Designing a minibinder against a DUF4265 domain

A surface that mixes acidic side chains with aromatic rings poses a double problem: a binder must cover the rings without leaving nearby charges buried and unpaired. The target here, a DUF4265 domain-containing protein from Gammaproteobacteria, presents such a surface across helices, strands and loops.

Target sequence: MPQTKLEVELPESDWHNYGSETLWATHVEGDIYRIDNVPVFAYGLACGDQVRVVIEEGRGFPVVEEVTSGGGHSTYRLMMPSRRGAENNPEFERYWKPLEEIGCSFEGHDATVIAIDVPPHADIYQAYSLLQAGEDNGVWSFEEGHCGHQLKG

Starting 67-residue minibinder: NSENETTTFTYIFKTKDKEYIATVELTQKEINKGFFLNLRLKIRRELRPQLTVDEMLMLMNELRKLR

Every structure, gain, loss and unchanged result below is estimated by computation rather than measured. The binder meets the target mainly through its second and third helices. Substitutions are always in the binder, and each mutant is made from and compared with the template, the best design so far.

What happens when Phe36→Leu, Arg40→Asn and Val53→Phe are combined? The mutant is expected to be a much weaker binder, and its placement is uncertain. In the template, Phe36 lies against target Asp14, Arg40 pairs with target Glu143, and Val53 rests on target Tyr125 and Tyr128. Lost charge or added bulk could matter, but the causes cannot be separated.

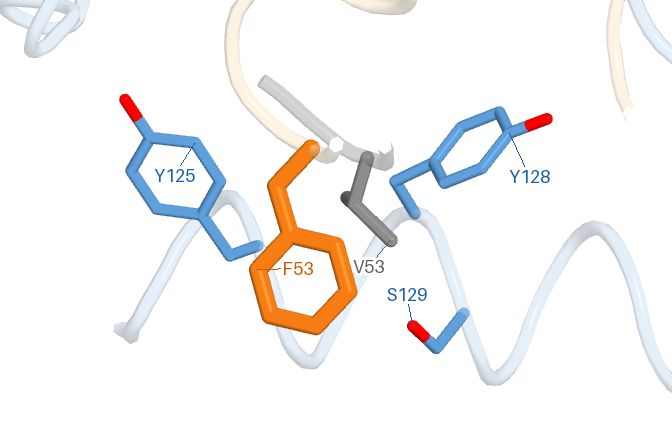
Val53→Phe, laid onto the earlier design's pose, near target Tyr125, Tyr128 and Ser129, with the old side chain gray, the new one orange and target residues blue. Here and below, any dashes link polar atoms that lie close in one sampled model; only those that persist from model to model count as bonds in the text.

How does Leu37→Met with Val53→Tyr fare? The modelled interface deteriorates sharply, leaving no reliable arrangement. Leu37, early in the second helix, normally touches target Trp15. Both mutants with a ring at position 53 fare badly, hinting at limited room beside the target tyrosines, though neither isolates that substitution.

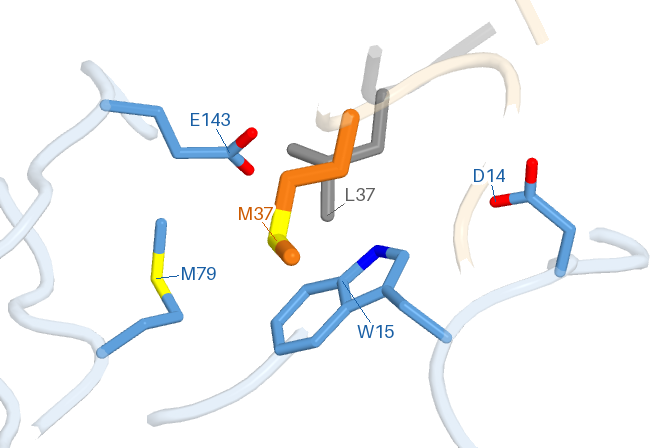
Leu37→Met near target Asp14, Trp15, Met79 and Glu143.

What does Met56→Gln do in the third helix? This mutant is expected to be a stronger binder and becomes the template. Methionine only leans against target Tyr128, whereas glutamine, similar in length but tipped with an amide, adds a hydrogen bond to it. That plausibly outweighs the loss of binder Arg45's links to target Glu135 and Ser141.

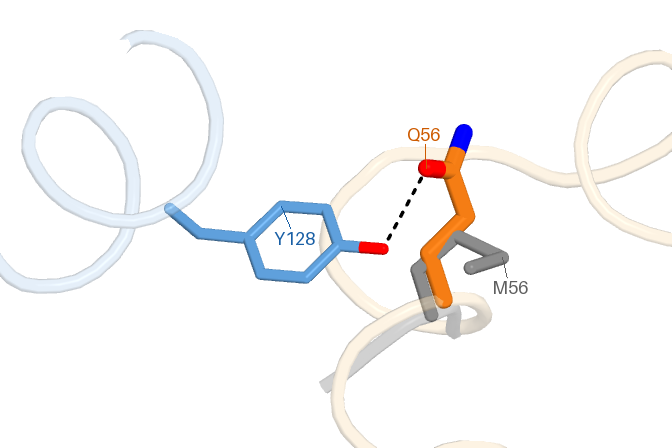
Met56→Gln beside target Tyr128.

What follows from Gly34→Pro, Leu37→Met and Arg48→Phe? Predicted binding is far weaker, with no trustworthy position for the binder. Phenylalanine cannot reproduce the salt bridge from Arg48 to target Asp136, and proline restricts the loop just before the second helix, near target Asp14. Either could contribute, as could Met37.

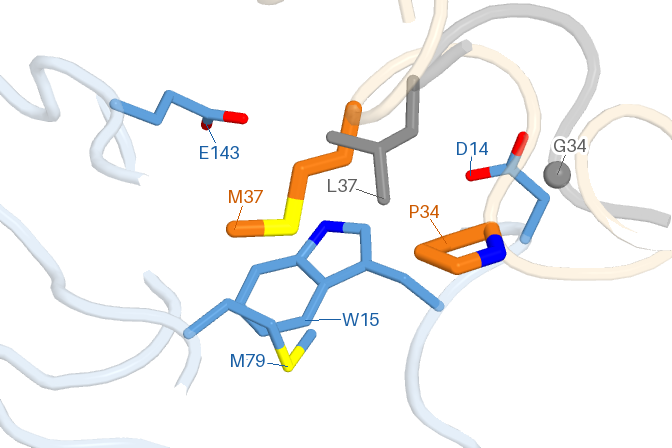
Leu37→Met and Gly34→Pro near target Asp14, Trp15, Met79 and Glu143.

What is the effect of Arg48→Lys, Asn61→Ser and Arg64→Glu? The modelled interface holds about level, so the template stays. Lys48 preserves the salt bridge to target Asp136. Ser61 hydrogen-bonds to target Glu144, which asparagine only grazed, while Glu64 replaces a salt bridge to that same acid with a like charge. A gain and a loss may be cancelling.

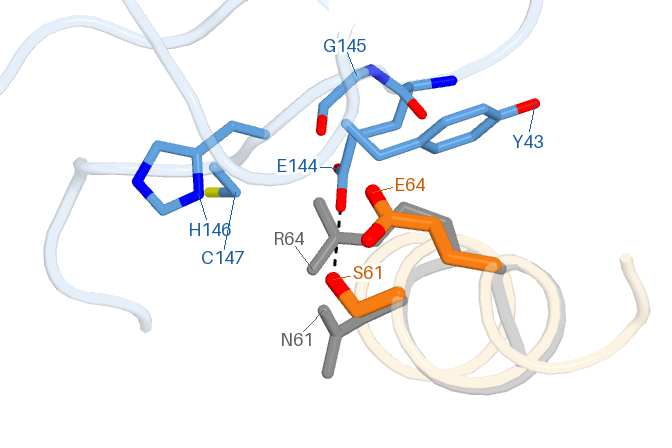
Arg64→Glu and Asn61→Ser near target Tyr43, Glu144, Gly145, His146 and Cys147.

How does the third helix respond to Val53→Asp? Expected binding is essentially unchanged, and the substitution is not kept. Aspartate retains contact with target Tyr125 but leaves Tyr128, and binder Gln56 loses its hydrogen bond. Binder Arg45 regains its links to target Glu135 and Ser141, perhaps compensating. Position 53 apparently need not be hydrophobic.

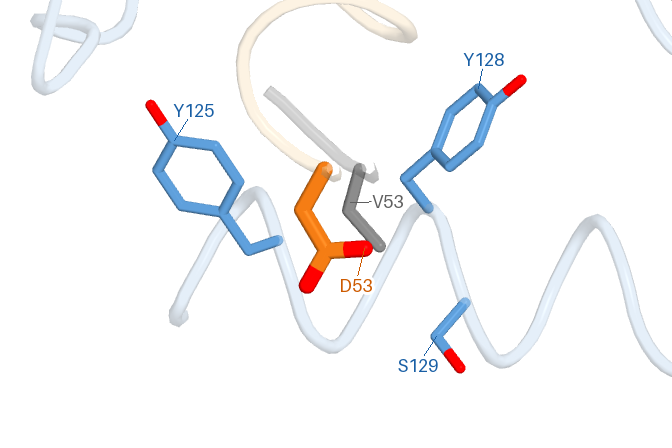
Val53→Asp near target Tyr125, Tyr128 and Ser129.

What comes of Arg40→Lys with Gln56→Met? A much weaker binder is expected, and its orientation is unresolved. Restoring methionine removes the hydrogen bond to target Tyr128, but the starting design docks with Met56. Suspicion therefore also falls on the shorter Lys40, which may not reproduce arginine's pairing with target Glu143.

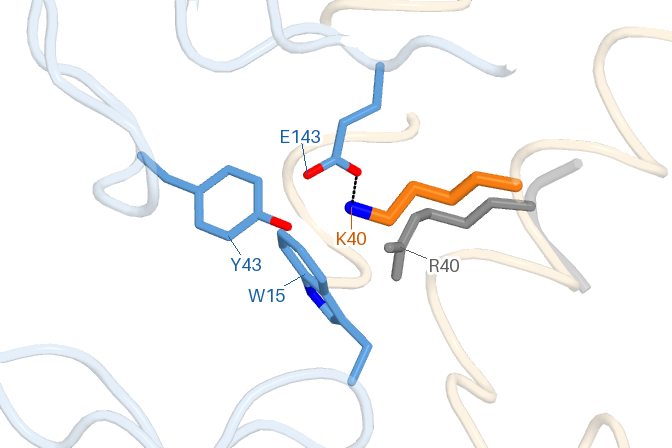
Arg40→Lys near target Trp15, Tyr43 and Glu143.

What about Gln56→Glu together with Arg67→Asp? The modelled interface deteriorates greatly. Glu56 still touches and hydrogen-bonds to target Tyr128. At the binder's tail, Asp67 keeps contact with target Tyr43 but puts negative charge near target Asp14, which loses its hydrogen bond to the backbone of binder Leu37. Repulsion is a likely cause, although either new acid could contribute.

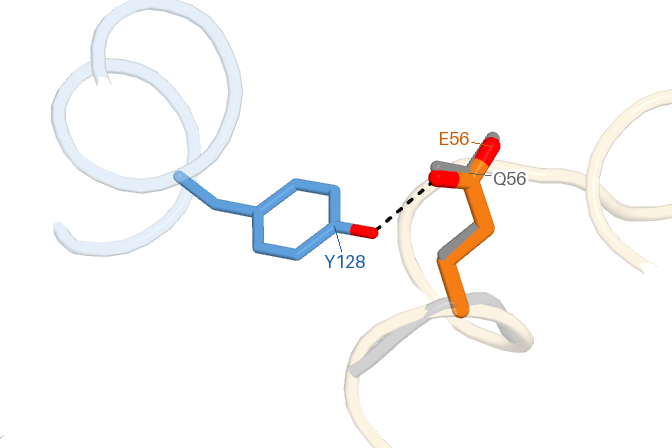
Gln56→Glu beside target Tyr128.

How do Phe36→Asn, Arg44→Lys and Arg64→Phe perform together? Predicted binding drops steeply, and the binder cannot be placed with confidence. Arg44, midway along the second helix, ties together target Gln132, Glu135 and the Phe142 backbone, a network that lysine's single amino group would struggle to match. Phe36's ring beside target Asp14 and Arg64's salt bridge to target Glu144 also go, so the blame is unclear.

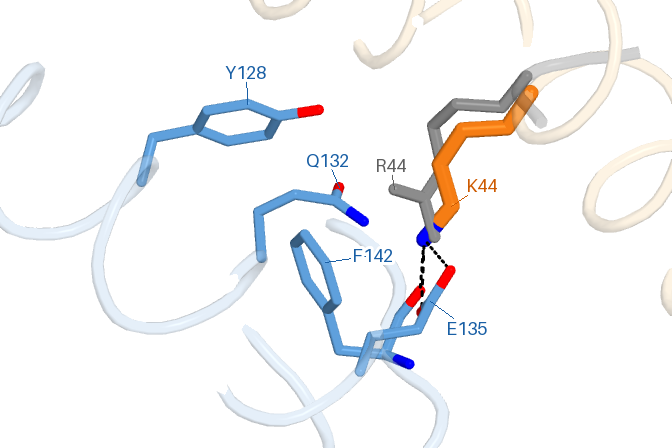
Arg44→Lys near target Tyr128, Gln132, Glu135 and Phe142.

What results from Gly34→Ala and Asn61→Arg? The modelled interface is much as before, and neither is carried forward. Alanine, like glycine, only brushes target Asp14. Arg61 reaches past target Glu144 to Cys147 and Leu151, but skims them all without forming a salt bridge, which may explain why its charge brings no evident benefit.

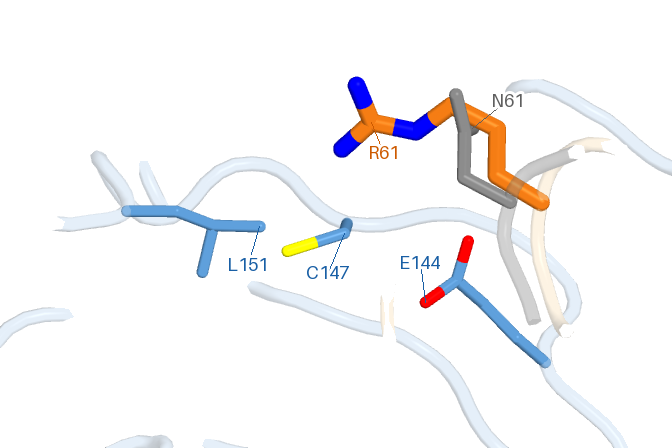
Asn61→Arg near target Glu144, Cys147 and Leu151.

Where do Arg40→Ser, Gln56→Met and Arg67→Ile lead? This mutant is expected to be a far weaker binder, with no dependable docking geometry. Serine cannot form a salt bridge with target Glu143, methionine gives up the hydrogen bond to target Tyr128, and isoleucine replaces the arginine lying against target Tyr43. Their individual costs are unknown.

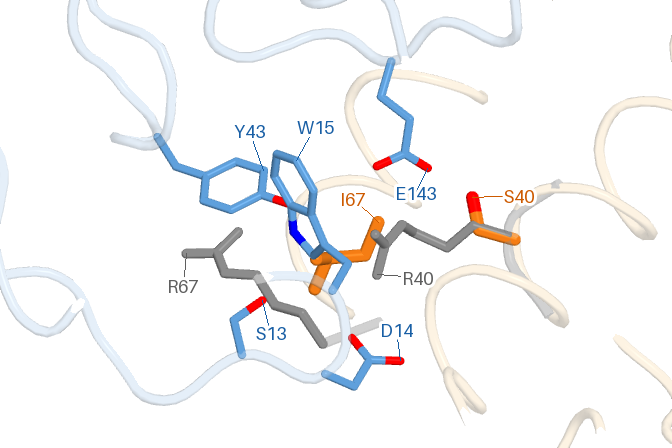
Arg40→Ser and Arg67→Ile, laid onto the earlier design's pose, near target Ser13, Asp14, Trp15, Tyr43 and Glu143.

What does Arg44→Phe do by itself? The modelled interface deteriorates severely, and the binding mode becomes uncertain. A phenyl ring might sit against target Phe142, but it can neither pair with target Glu135 nor donate hydrogen bonds to Gln132 and the Phe142 backbone. This lone substitution suggests that Arg44's polar network is central.

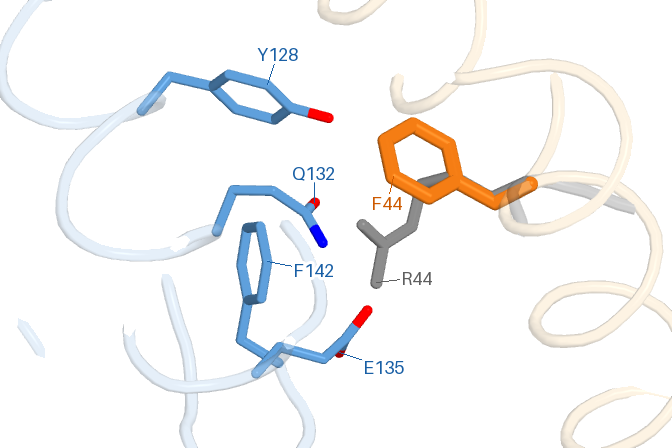
Arg44→Phe, laid onto the earlier design's pose, near target Tyr128, Gln132, Glu135 and Phe142.

What happens with Arg40→Lys, Arg64→Glu and Arg67→Tyr? Much weaker binding is predicted, without a credible placement. The arginines that meet target Glu143, Glu144 and Tyr43 are all replaced. Glu64 is tolerated in an earlier combination, whereas both Lys40 mutants fare badly, which points tentatively to position 40 or to the combined loss.

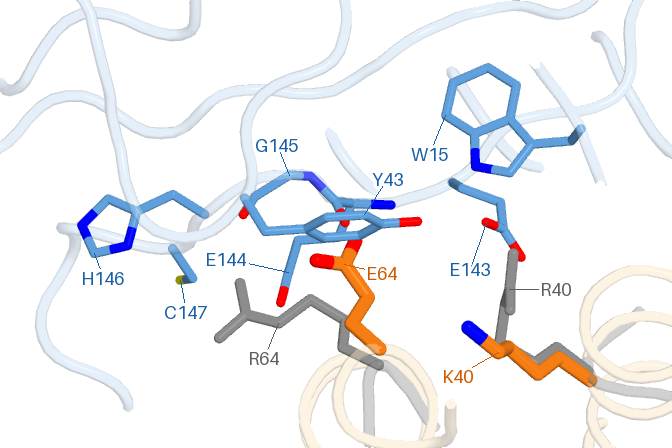
Arg64→Glu and Arg40→Lys, laid onto the earlier design's pose, near target Trp15, Tyr43 and Glu143 through Cys147.

How does Arg40→His fare alone? The mutant is expected to be a weaker binder. Histidine, shorter and mostly uncharged, loses the salt bridge to target Glu143 and finds no lasting partner. Binder Arg44 also lets go of target Phe142, so Arg40 may help seat the whole helix. New links from binder Arg67 to target Asp14 and Tyr43 do not make up the difference.

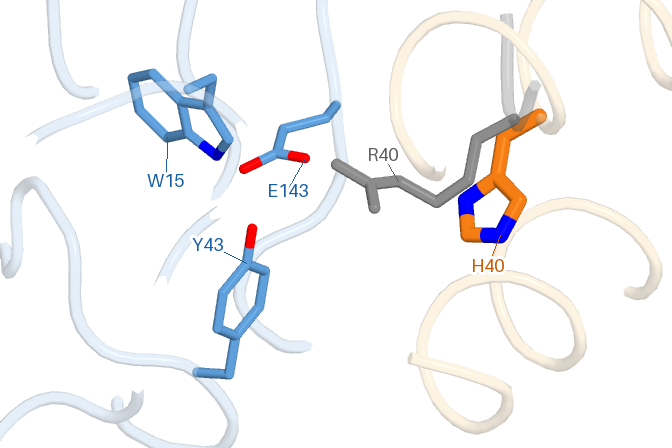
Arg40→His near target Trp15, Tyr43 and Glu143.

What is the outcome of Arg48→Lys with Gln56→Lys? The modelled interface deteriorates drastically, leaving the binder's position in doubt. Lys48 keeps the salt bridge to target Asp136 in an earlier mutant, so Lys56 is the likelier cause. Its positive tip may be a poor replacement for the amide beside target Tyr128.

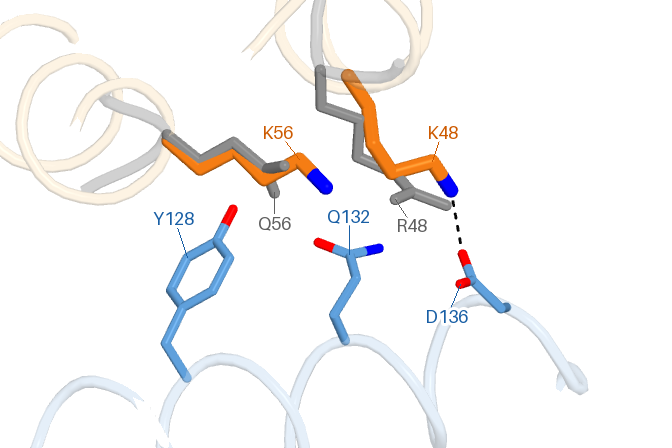
Arg48→Lys and Gln56→Lys near target Tyr128, Gln132 and Asp136.

What do Leu57→Met, Met58→Arg and Asn61→Ser do to the third helix? The modelled interface improves, and this mutant becomes the template. The longer, flexible Met57 keeps leucine's contacts with target Tyr125, Tyr128 and Leu151 and also reaches Ile124. Arg58 grazes target Leu151 and Gly153, where methionine had no steady partner, and Ser61 hydrogen-bonds to target Glu144. The credit cannot be divided, and the gain comes despite Gln56 losing its hydrogen bond.

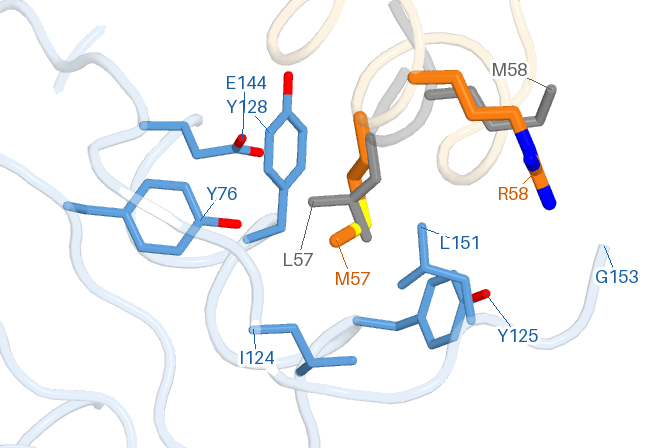
Leu57→Met and Met58→Arg near target Tyr76, Ile124, Tyr125, Tyr128, Glu144, Leu151 and Gly153.

What follows from Gly34→Lys with Arg48→Lys? A stronger binder is expected, and both substitutions join the template. Lys48 keeps arginine's contacts with target Gln132 and Asp136, Lys34 only brushes target Asp14, and binder Leu37 gains contact with target Glu143. These small shifts do not clearly explain the result, though added positive charge may suit the acidic surface.

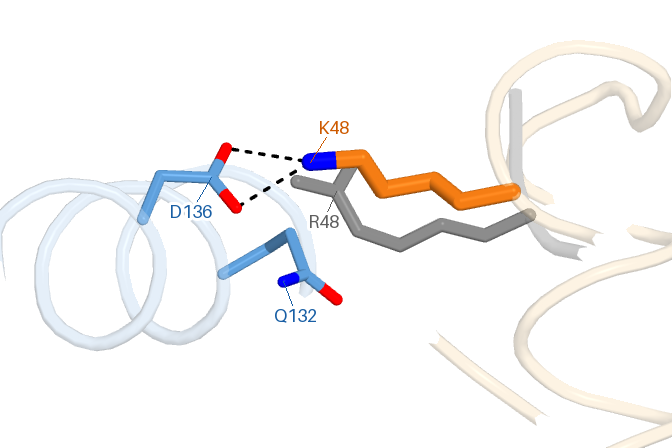
Arg48→Lys near target Gln132 and Asp136.

How do Arg40→Pro, Lys48→Arg and Arg64→Gln fare? Predicted binding weakens. Arg48 preserves the link to target Asp136, but Pro40 loses the salt bridge to target Glu143, and Gln64 loses target Glu144 and Gly145 while keeping Tyr43. The backbones of binder Phe36 and Leu37 also release target Asp14, perhaps because proline distorts their helix.

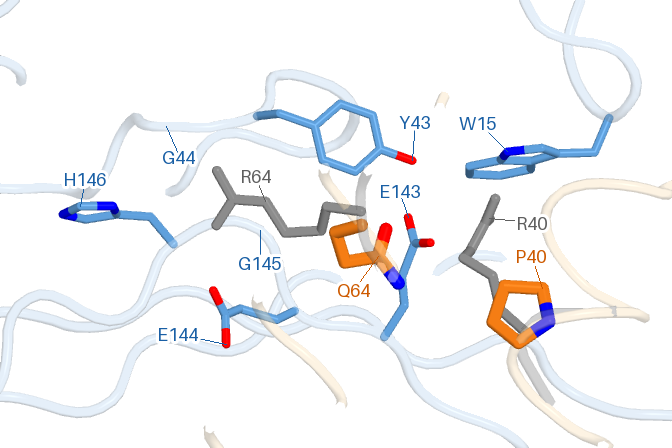
Arg64→Gln and Arg40→Pro near target Trp15, Tyr43, Gly44 and Glu143 through His146.

What comes of Lys34→Glu, Phe36→Tyr and Arg44→Glu? The mutant is expected to be a much weaker binder. Glu34 gains contacts with target Asp14 and Trp15, and Tyr36 keeps its backbone hydrogen bond to that aspartate. Glu44, however, abandons arginine's network and faces target Glu135 with a like charge, while binder Lys48 swings from Asp136 to Glu135. The charge reversal at position 44 is probably the main cost.

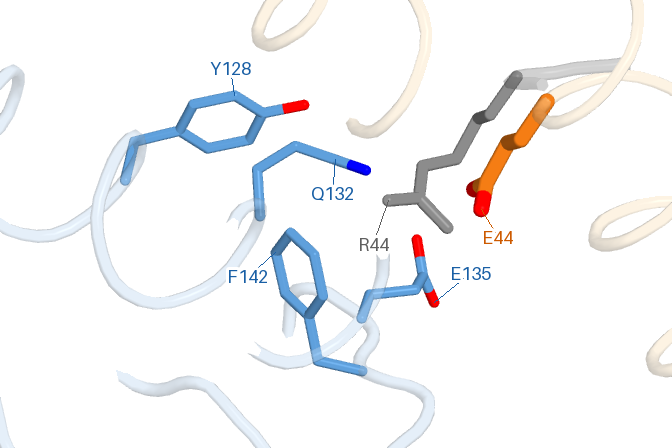
Arg44→Glu near target Tyr128, Gln132, Glu135 and Phe142.

The best design overall carries Gly34→Lys, Arg48→Lys, Met56→Gln, Leu57→Met, Met58→Arg and Asn61→Ser. Its interface is modelled with confidence, and it is expected to be a far stronger binder than the starting design.

Final sequence: NSENETTTFTYIFKTKDKEYIATVELTQKEINKKFFLNLRLKIRRELKPQLTVDEQMRLMSELRKLR

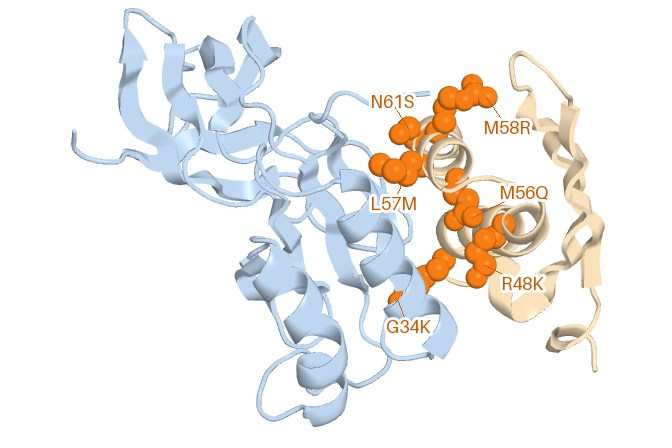
The final complex, with the target pale blue, the binder pale orange and side chains that differ from the start shown as orange spheres.

Against this target, the predictions favor a second helix that presents positive charges to the acids: arginine at 44 for target Glu135, Gln132 and the Phe142 backbone, arginine at 40 for Glu143, and lysine or arginine at 48 for Asp136. The binder backbone at positions 35 to 37 hydrogen-bonds to target Asp14.

On the third helix, they favor a compact side chain at 53, glutamine at 56 beside target Tyr128, and methionines at 57 and 60 over the tyrosine-rich patch, although position 60 is never varied. Binder Asp54, also unvaried, hydrogen-bonds to target Tyr125, while Ser61 and Arg64 engage target Glu144 and Arg67 pairs with target Glu12.

The clearest thing to avoid is replacing Arg44 or Arg40. On evidence from combined substitutions only, the predictions also disfavor rings at 53, methionine at 37, charged side chains at 56 and an acid at 67.